The target is a YlxR domain-containing protein from Bacilli.

Target sequence: MKPRKIPMRKDIVTGEMVPKKELVRIVRTPEGNVILDPSNRANGRGAYISLSVDVAETAKKKRIFDKVFETKLEEQFYDELIAYVDHQAARKELFGDAK

Starting nanobody, numbered sequentially along the chain: EVQLVESGGGLVQPGGSLRLSCAASGRTSDILAMAWFRQAPGQEREFVAGIAVFTGKTLYADSVRGRFTNSRDNSKNTLYLQMNSLRAEDTAVYYCAASVGIRARSQEEPSDFDYWGQGTLVTVSS

Here is the predicted structure of the unmutated complex.
Amino acid sequence: MKPRKIPMRKDIVTGEMVPKKELVRIVRTPEGNVILDPSNRANGRGAYISLSVDVAETAKKKRIFDKVFETKLEEQFYDELIAYVDHQAARKELFGDAK
Amino acid sequence: EVQLVESGGGLVQPGGSLRLSCAASGRTSDILAMAWFRQAPGQEREFVAGIAVFTGKTLYADSVRGRFTNSRDNSKNTLYLQMNSLRAEDTAVYYCAASVGIRARSQEEPSDFDYWGQGTLVTVSS
Repeated sequence: MKPRKIPMRKDIVTGEMVPKKELVRIVRTPEGNVILDPSNRANGRGAYISLSVDVAETAKKKRIFDKVFETKLEEQFYDELIAYVDHQAARKELFGDAK
Repeated sequence: EVQLVESGGGLVQPGGSLRLSCAASGRTSDILAMAWFRQAPGQEREFVAGIAVFTGKTLYADSVRGRFTNSRDNSKNTLYLQMNSLRAEDTAVYYCAASVGIRARSQEEPSDFDYWGQGTLVTVSS
């Protein structure tokens, strides 16, 4: 009996395949907007990174999403991404994966 | 989903102050940004003030900068707008808005927001 398939996505900073629930999505919509989209509600082509402050900081330093989405992103967007990831990582440490 | 309920509107004299509240309920942990918009009779909905939830960074329309203060209570899912030195041209229905995403540029357009309250009327009149 085959186990249930767990959705996996590539972390575009590290190159590692990671369960989708452990990632955060950044998306470019058909209208051309780039959005931090943790709820996965925005339409468009997504790129993912791990919920890790180190990974998010690396994404900012290398401007990974500028390259992936072929557009210049404001530094404030990366700062918001890092703050979101930092908050989520701290919550996971305090409450674990069950919460 | 997310529900937003504004309160605190009313009649106030020019030069007066008023504090608006926006209570969020539902899946509020999904909210990444909130904002106030306003709409005067015969005009389009206009951005007033915005706030990013996790950094607390605020943005103000030029017409209200220095007079209005946008803030969130870190223990509640409530957005506040403190309006000081009110003028007749501040008369409008004020709307609270929220988004579950952060755009990679300023979020000052109504289309940048996913959820809206019903509005609260502010009248500045002698």

Nothing here rests on binding measurements: every structure and every effect is a prediction.

The first round made the swap Arg103Glu in the binder's CDR3, and predicted binding was weaker. The swap reversed the charge of a long, flexible side chain. Neither version could be placed on the target with confidence, so no contact could account for the difference. The starting design remained the running best.

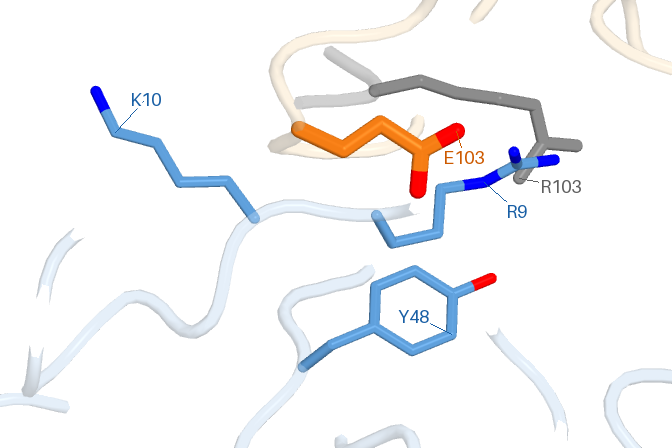
Arg103Glu with the old binder laid onto the new pose, showing the old side chain in gray, the new one in orange and target residues Arg9, Lys10 and Tyr48 in blue. In every panel, a dashed line is a polar contact in that particular model; the text follows the consensus of the predictions, so the two can differ.

Ala104Pro, at the next position in CDR3, was disfavored by the calculation and was dropped. Proline restricts the backbone and has no amide hydrogen to donate, either of which can matter in a binding loop. With the pose uncertain both before and after the swap, however, the cause could not be traced.

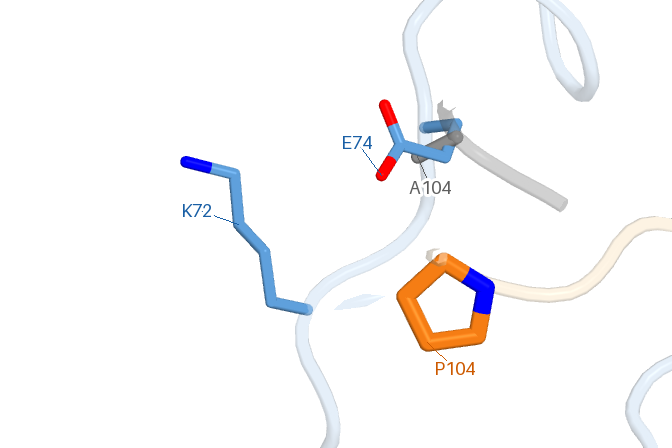
Ala104Pro near target residues Lys72 and Glu74, with the old binder laid onto the new pose.

The third round introduced Lys57Phe in CDR2 and gave a large predicted gain. The binder, previously without a reliable placement, now settled into a defined pose in which Phe57 lay against Gln76 on a target helix. A flat aromatic ring may cover the side chain of a glutamine better than a mobile, charged lysine does, although that contact alone hardly explained so large an effect. The Phe57 design became the running best.

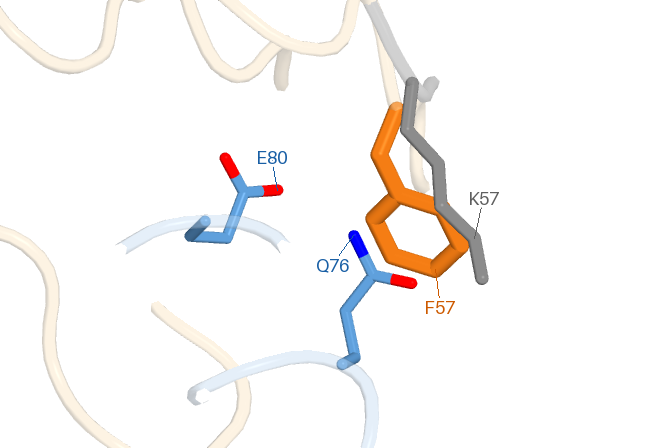
Lys57Phe beside target residues Gln76 and Glu80.

With Ile102Tyr in CDR3, the modelled interface deteriorated sharply. Ile102 had formed a main-chain hydrogen bond with Leu36 on a target strand, while nestling against that leucine and the helical residues Phe77 and Glu80. The tyrosine variant had no dependable pose. Its longer, rigid side chain probably could not fit between strand and helix without pulling the backbones apart, and isoleucine was kept.

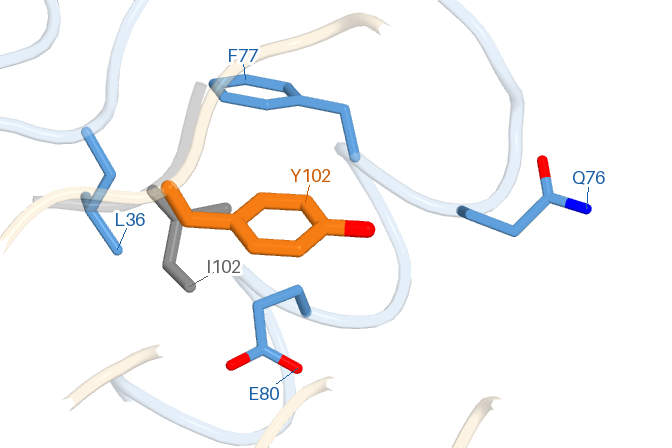
Ile102Tyr among target residues Leu36, Gln76, Phe77 and Glu80.

Val100Phe, also in CDR3, left predicted binding essentially unchanged. Valine had rested against Ser39 and Arg41 in a target loop. Phenylalanine kept only the contact with Arg41, and the binder's Tyr115 lost its hydrogen bond to the same arginine. An aromatic ring can lie well against an arginine, which may have offset these losses, but the swap was not carried forward.

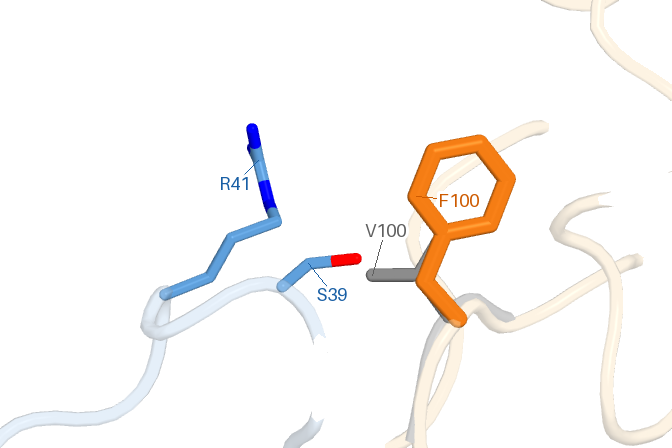
Val100Phe next to target residues Ser39 and Arg41.

The sixth round tested Ala52Ser in CDR2, and the modelled interface improved. Alanine had only grazed the target's Glu80, whereas serine formed a hydrogen bond with it. A hydroxyl is a good donor to a carboxylate, and here it seemed to supply a polar partner while adding very little bulk. Ser52 joined Phe57 in the running best.

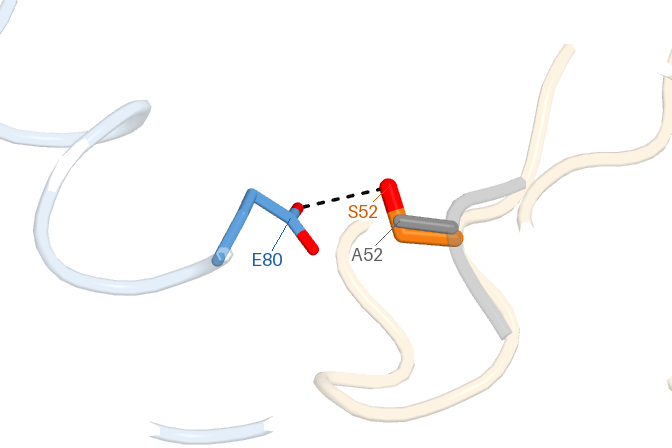
Ala52Ser beside the target's Glu80.

Ala104Val in CDR3 brought a large predicted loss and was discarded. In the running best, the backbone of Ala104 was hydrogen-bonded to that of the target's Val34, and the residue fitted against Val34 and Phe77. With valine, the binder could no longer be positioned reliably. The surroundings were hydrophobic, but they apparently left room for a methyl group and not for a side chain that branches next to the backbone.

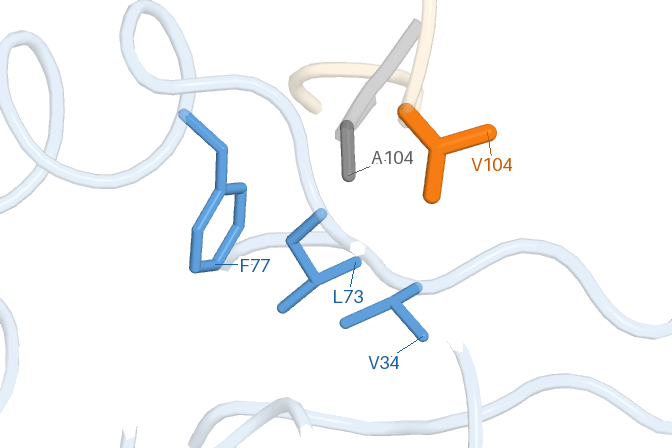
Ala104Val among target residues Val34, Leu73 and Phe77.

The eighth round placed Leu32Tyr in CDR1, and predicted binding was much weaker. The binder's leucine had sat against a largely nonpolar patch formed by the target's Leu36, Pro38 and Tyr84. No trustworthy pose remained after the swap. Tyrosine may have been too long for this patch, or its hydroxyl may have lacked a partner there. Leu32 was retained.

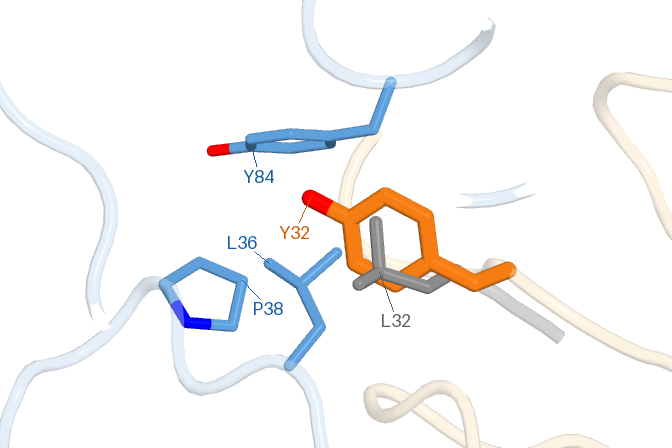
Leu32Tyr among target residues Leu36, Pro38 and Tyr84.

Ala104Ile was strongly disfavored by the calculation. The defined pose, in which the alanine paired with the backbone of the target's Val34 and touched Phe77, was again lost. Isoleucine branches at the same carbon as valine and is larger still, so the two results together suggested a tight limit on space where CDR3 runs along the target strand. Alanine stayed in place.

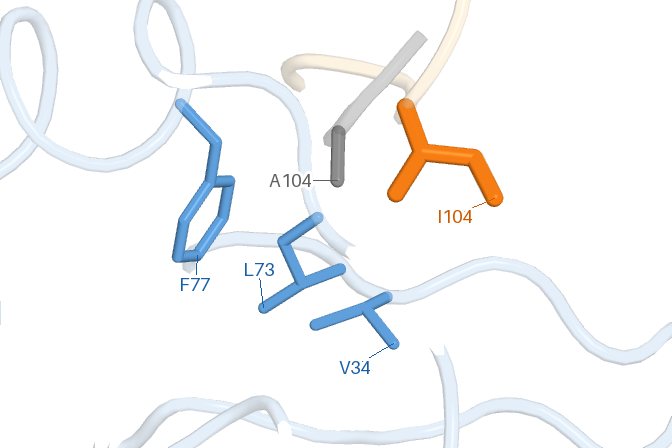
Ala104Ile with target residues Val34, Leu73 and Phe77.

In the tenth round, Ser52Thr in CDR2 made no appreciable difference to the modelled interface. Threonine preserved the hydrogen bond to the target's Glu80 and also pressed against that residue. Since both side chains carry a hydroxyl, that group was probably the useful feature, with the extra methyl tolerated but unrewarded. The running best kept serine.

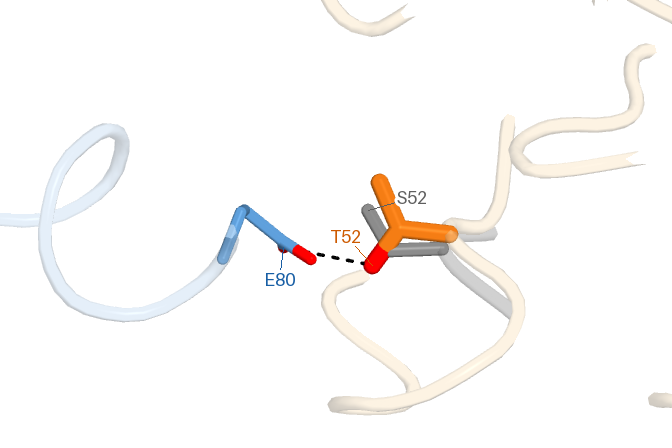
Ser52Thr beside the target's Glu80.

Gly101Asp in CDR3 produced a predicted loss. Glycine had made only glancing contact with the target's Ile35 and Leu36. Aspartate leaned on Ile35, and the binder's Ile102 gained contact with Phe77, but the new carboxylate lay close to the target's Asp37. Repulsion between the like charges plausibly outweighed the added packing, and giving up the backbone freedom of glycine may also have contributed. The swap was not kept.

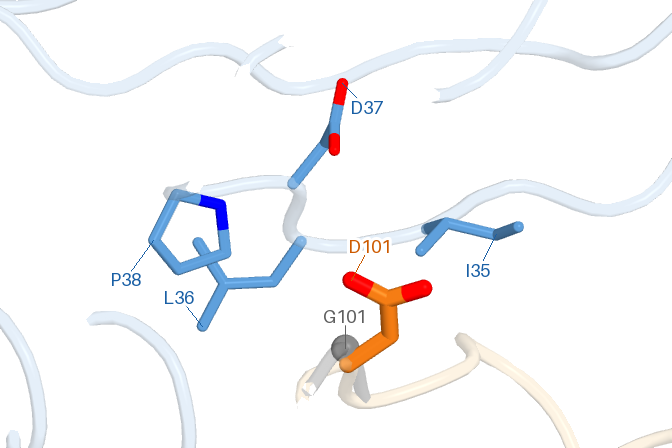
Gly101Asp near target residues Ile35, Leu36, Asp37 and Pro38.

The twelfth round made the CDR3 swap Arg103Ser, to which the calculation was indifferent. Arginine had lain against the target's Ile35, whereas the shorter serine gave up that contact and formed a hydrogen bond with Asn33. Meanwhile, the binder's Arg105 exchanged its own hydrogen bond to Asn33 for simple packing. These changes appeared to cancel, suggesting that a positive charge at position 103 was not essential. The running best was unaltered.

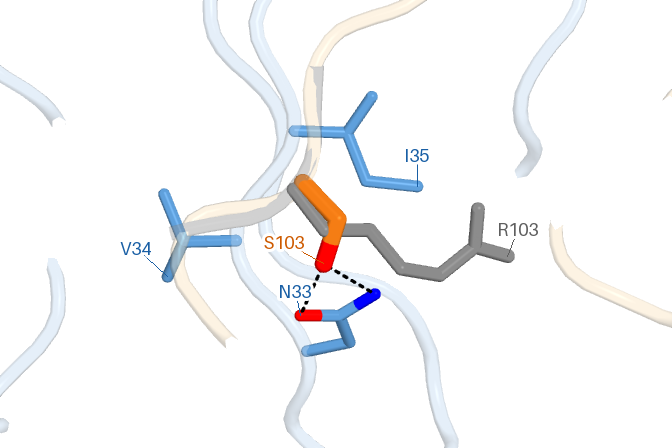
Arg103Ser alongside target residues Asn33, Val34 and Ile35.

Predicted binding stayed about the same with Asp30Glu in CDR1. Aspartate had scarcely reached the target's Ser39, while glutamate, longer by a methylene group, formed a salt bridge with Arg41. Ion pairs exposed to water often yield little, because both partners are already well solvated and must lose mobility to meet. That may have been the case here, and Asp30 remained.

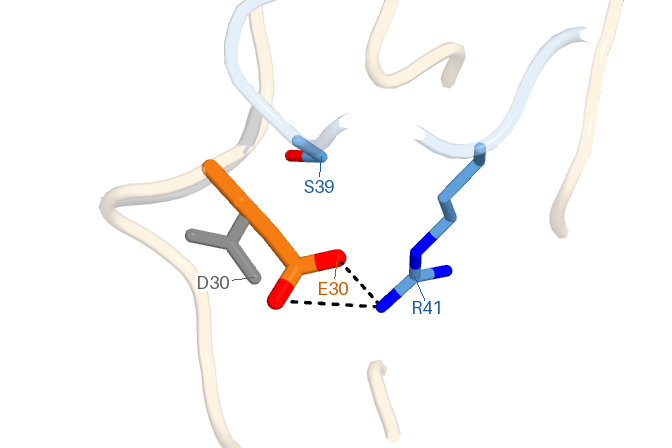
Asp30Glu near target residues Ser39 and Arg41.

The fourteenth round tried Leu32Val in CDR1, and the modelled interface deteriorated greatly. Where leucine had spanned the target's Leu36, Pro38 and Tyr84, valine left the binder without a well-defined placement. Valine is also hydrophobic, but it was probably too short to fill the patch. Taken with the tyrosine result, this pointed to a need for a close match in size and shape, and leucine was kept.

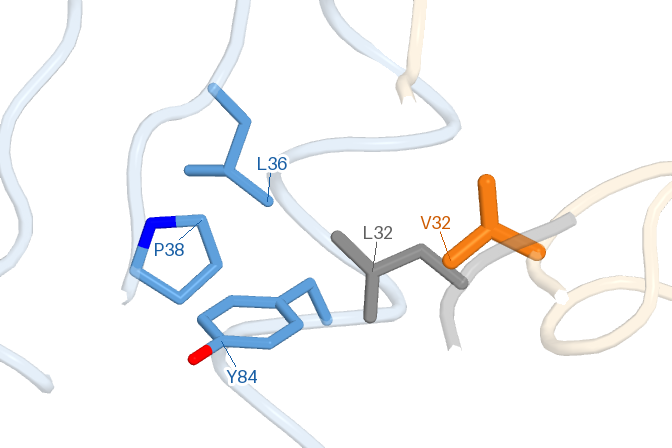
Leu32Val with target residues Leu36, Pro38 and Tyr84.

Thr55His in CDR2 gave neither a clear predicted gain nor a clear loss. Threonine had both touched the target's Glu80 and hydrogen-bonded to it. Histidine lost the hydrogen bond but spread its ring across Asp79 and Glu80. The broader contact may have compensated, particularly with the binder's Ser52 available as a partner for Glu80. Threonine stayed in the running best.

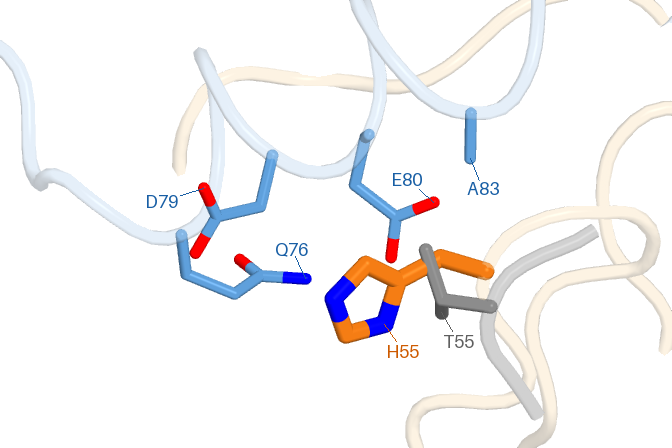
Thr55His beside target residues Gln76, Asp79, Glu80 and Ala83.

In the sixteenth round, Arg103Tyr in CDR3 made predicted binding stronger. Arginine had packed against the target's Ile35, and tyrosine extended that contact to Asn33. These side chains project from the same face of the strand, and a broad ring could plausibly cover both. Serine had also removed the positive charge without benefit, so the added coverage was the likelier explanation. Tyr103 was carried into the running best.

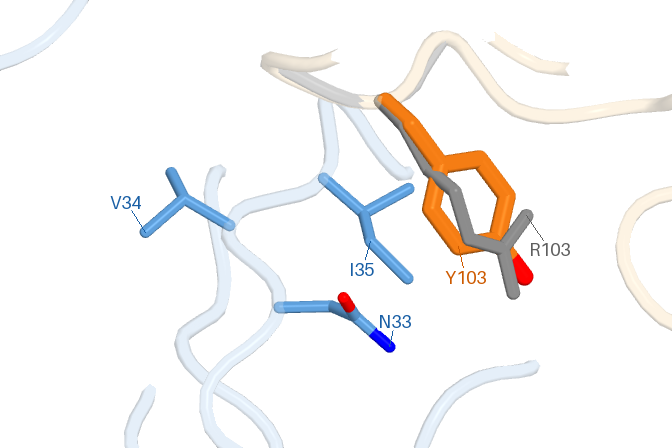
Arg103Tyr alongside target residues Asn33, Val34 and Ile35.

Phe57Trp in CDR2 was neutral in the calculation. Tryptophan rested on the target's Gln76, as phenylalanine had, and its larger ring system found no new partner. The position thus seemed to accept either aromatic side chain without profiting from extra size. Phe57 was retained.

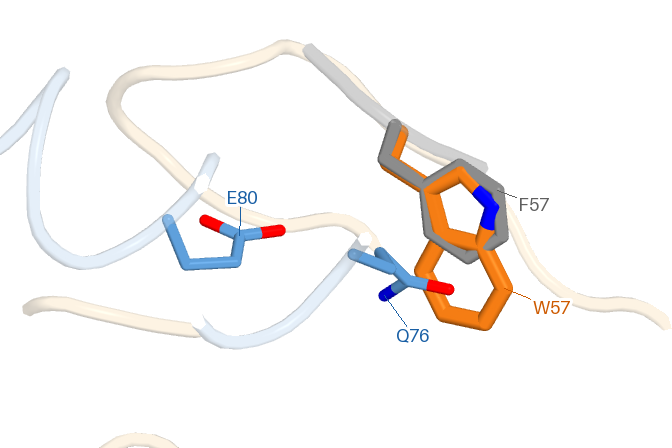
Phe57Trp beside target residues Gln76 and Glu80.

The eighteenth round made the swap Tyr115Trp in CDR3, and the modelled interface was about as good as before. In the running best at this stage, Tyr115 only brushed the target's Arg41, and tryptophan did no more. The position probably lay too far toward the edge of the interface for a larger ring to matter, and the swap was not adopted.

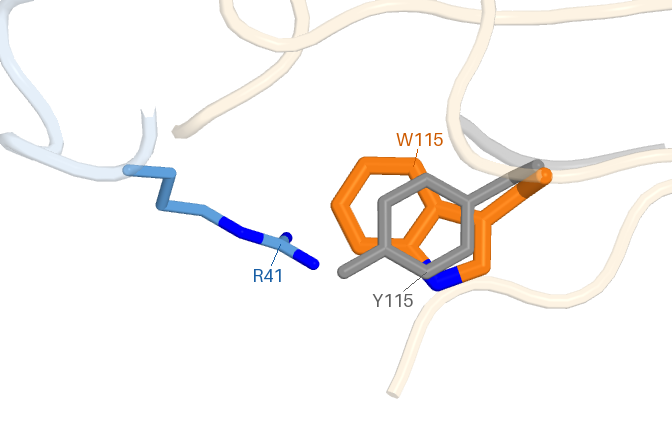
Tyr115Trp near the target's Arg41.

The best design overall carried Lys57Phe, Ala52Ser and Arg103Tyr. Its predicted binding was much stronger than that of the starting nanobody, and its interface was modelled with confidence.

Final sequence: EVQLVESGGGLVQPGGSLRLSCAASGRTSDILAMAWFRQAPGQEREFVAGISVFTGFTLYADSVRGRFTNSRDNSKNTLYLQMNSLRAEDTAVYYCAASVGIYARSQEEPSDFDYWGQGTLVTVSS

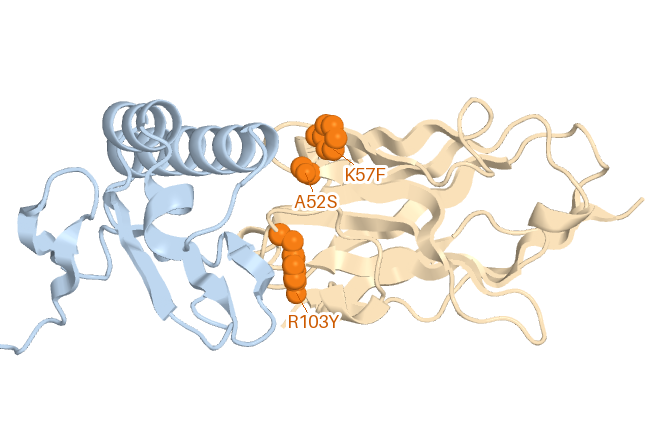
The whole final complex, with the target in pale blue, the binder in pale orange and the side chains that differ from the start as orange spheres.

For this target, the predictions favored a binder that laid CDR3 along the strand from Asn33 to Leu36 and set CDR2 against the helix from Gln76 to His87. The binder's Ile102 and Ala104 paired with the backbone of the target's Leu36 and Val34, respectively, and both met Phe77. Position 102 was best served by a branched aliphatic side chain and position 104 by a very small one. Between them, an aromatic ring at position 103 covered the target's Asn33 and Ile35. In CDR1, leucine at position 32 matched the patch formed by the target's Leu36, Pro38 and Tyr84.

Along the helix, the calculation favored an aromatic side chain at binder position 57, over Gln76, and a small hydroxyl-bearing one at position 52, bonded to Glu80. Position 55 accepted threonine or histidine. The binder's Phe54 lay against the target's Ala83, Tyr84 and His87, and its Arg105 hydrogen-bonded to Asn33, although neither was tested by a swap.

The changes to avoid, according to the predictions, were added bulk at binder positions 102 and 104, a side chain as short as valine or as large as tyrosine at position 32, and a negative charge at position 101 beside the target's Asp37. Glutamate at position 103 and proline at position 104 were also disfavored, though only in designs whose pose was uncertain. Swaps at binder positions 30, 100 and 115, around the target's Ser39 and Arg41, offered no predicted gain, even when they created a salt bridge.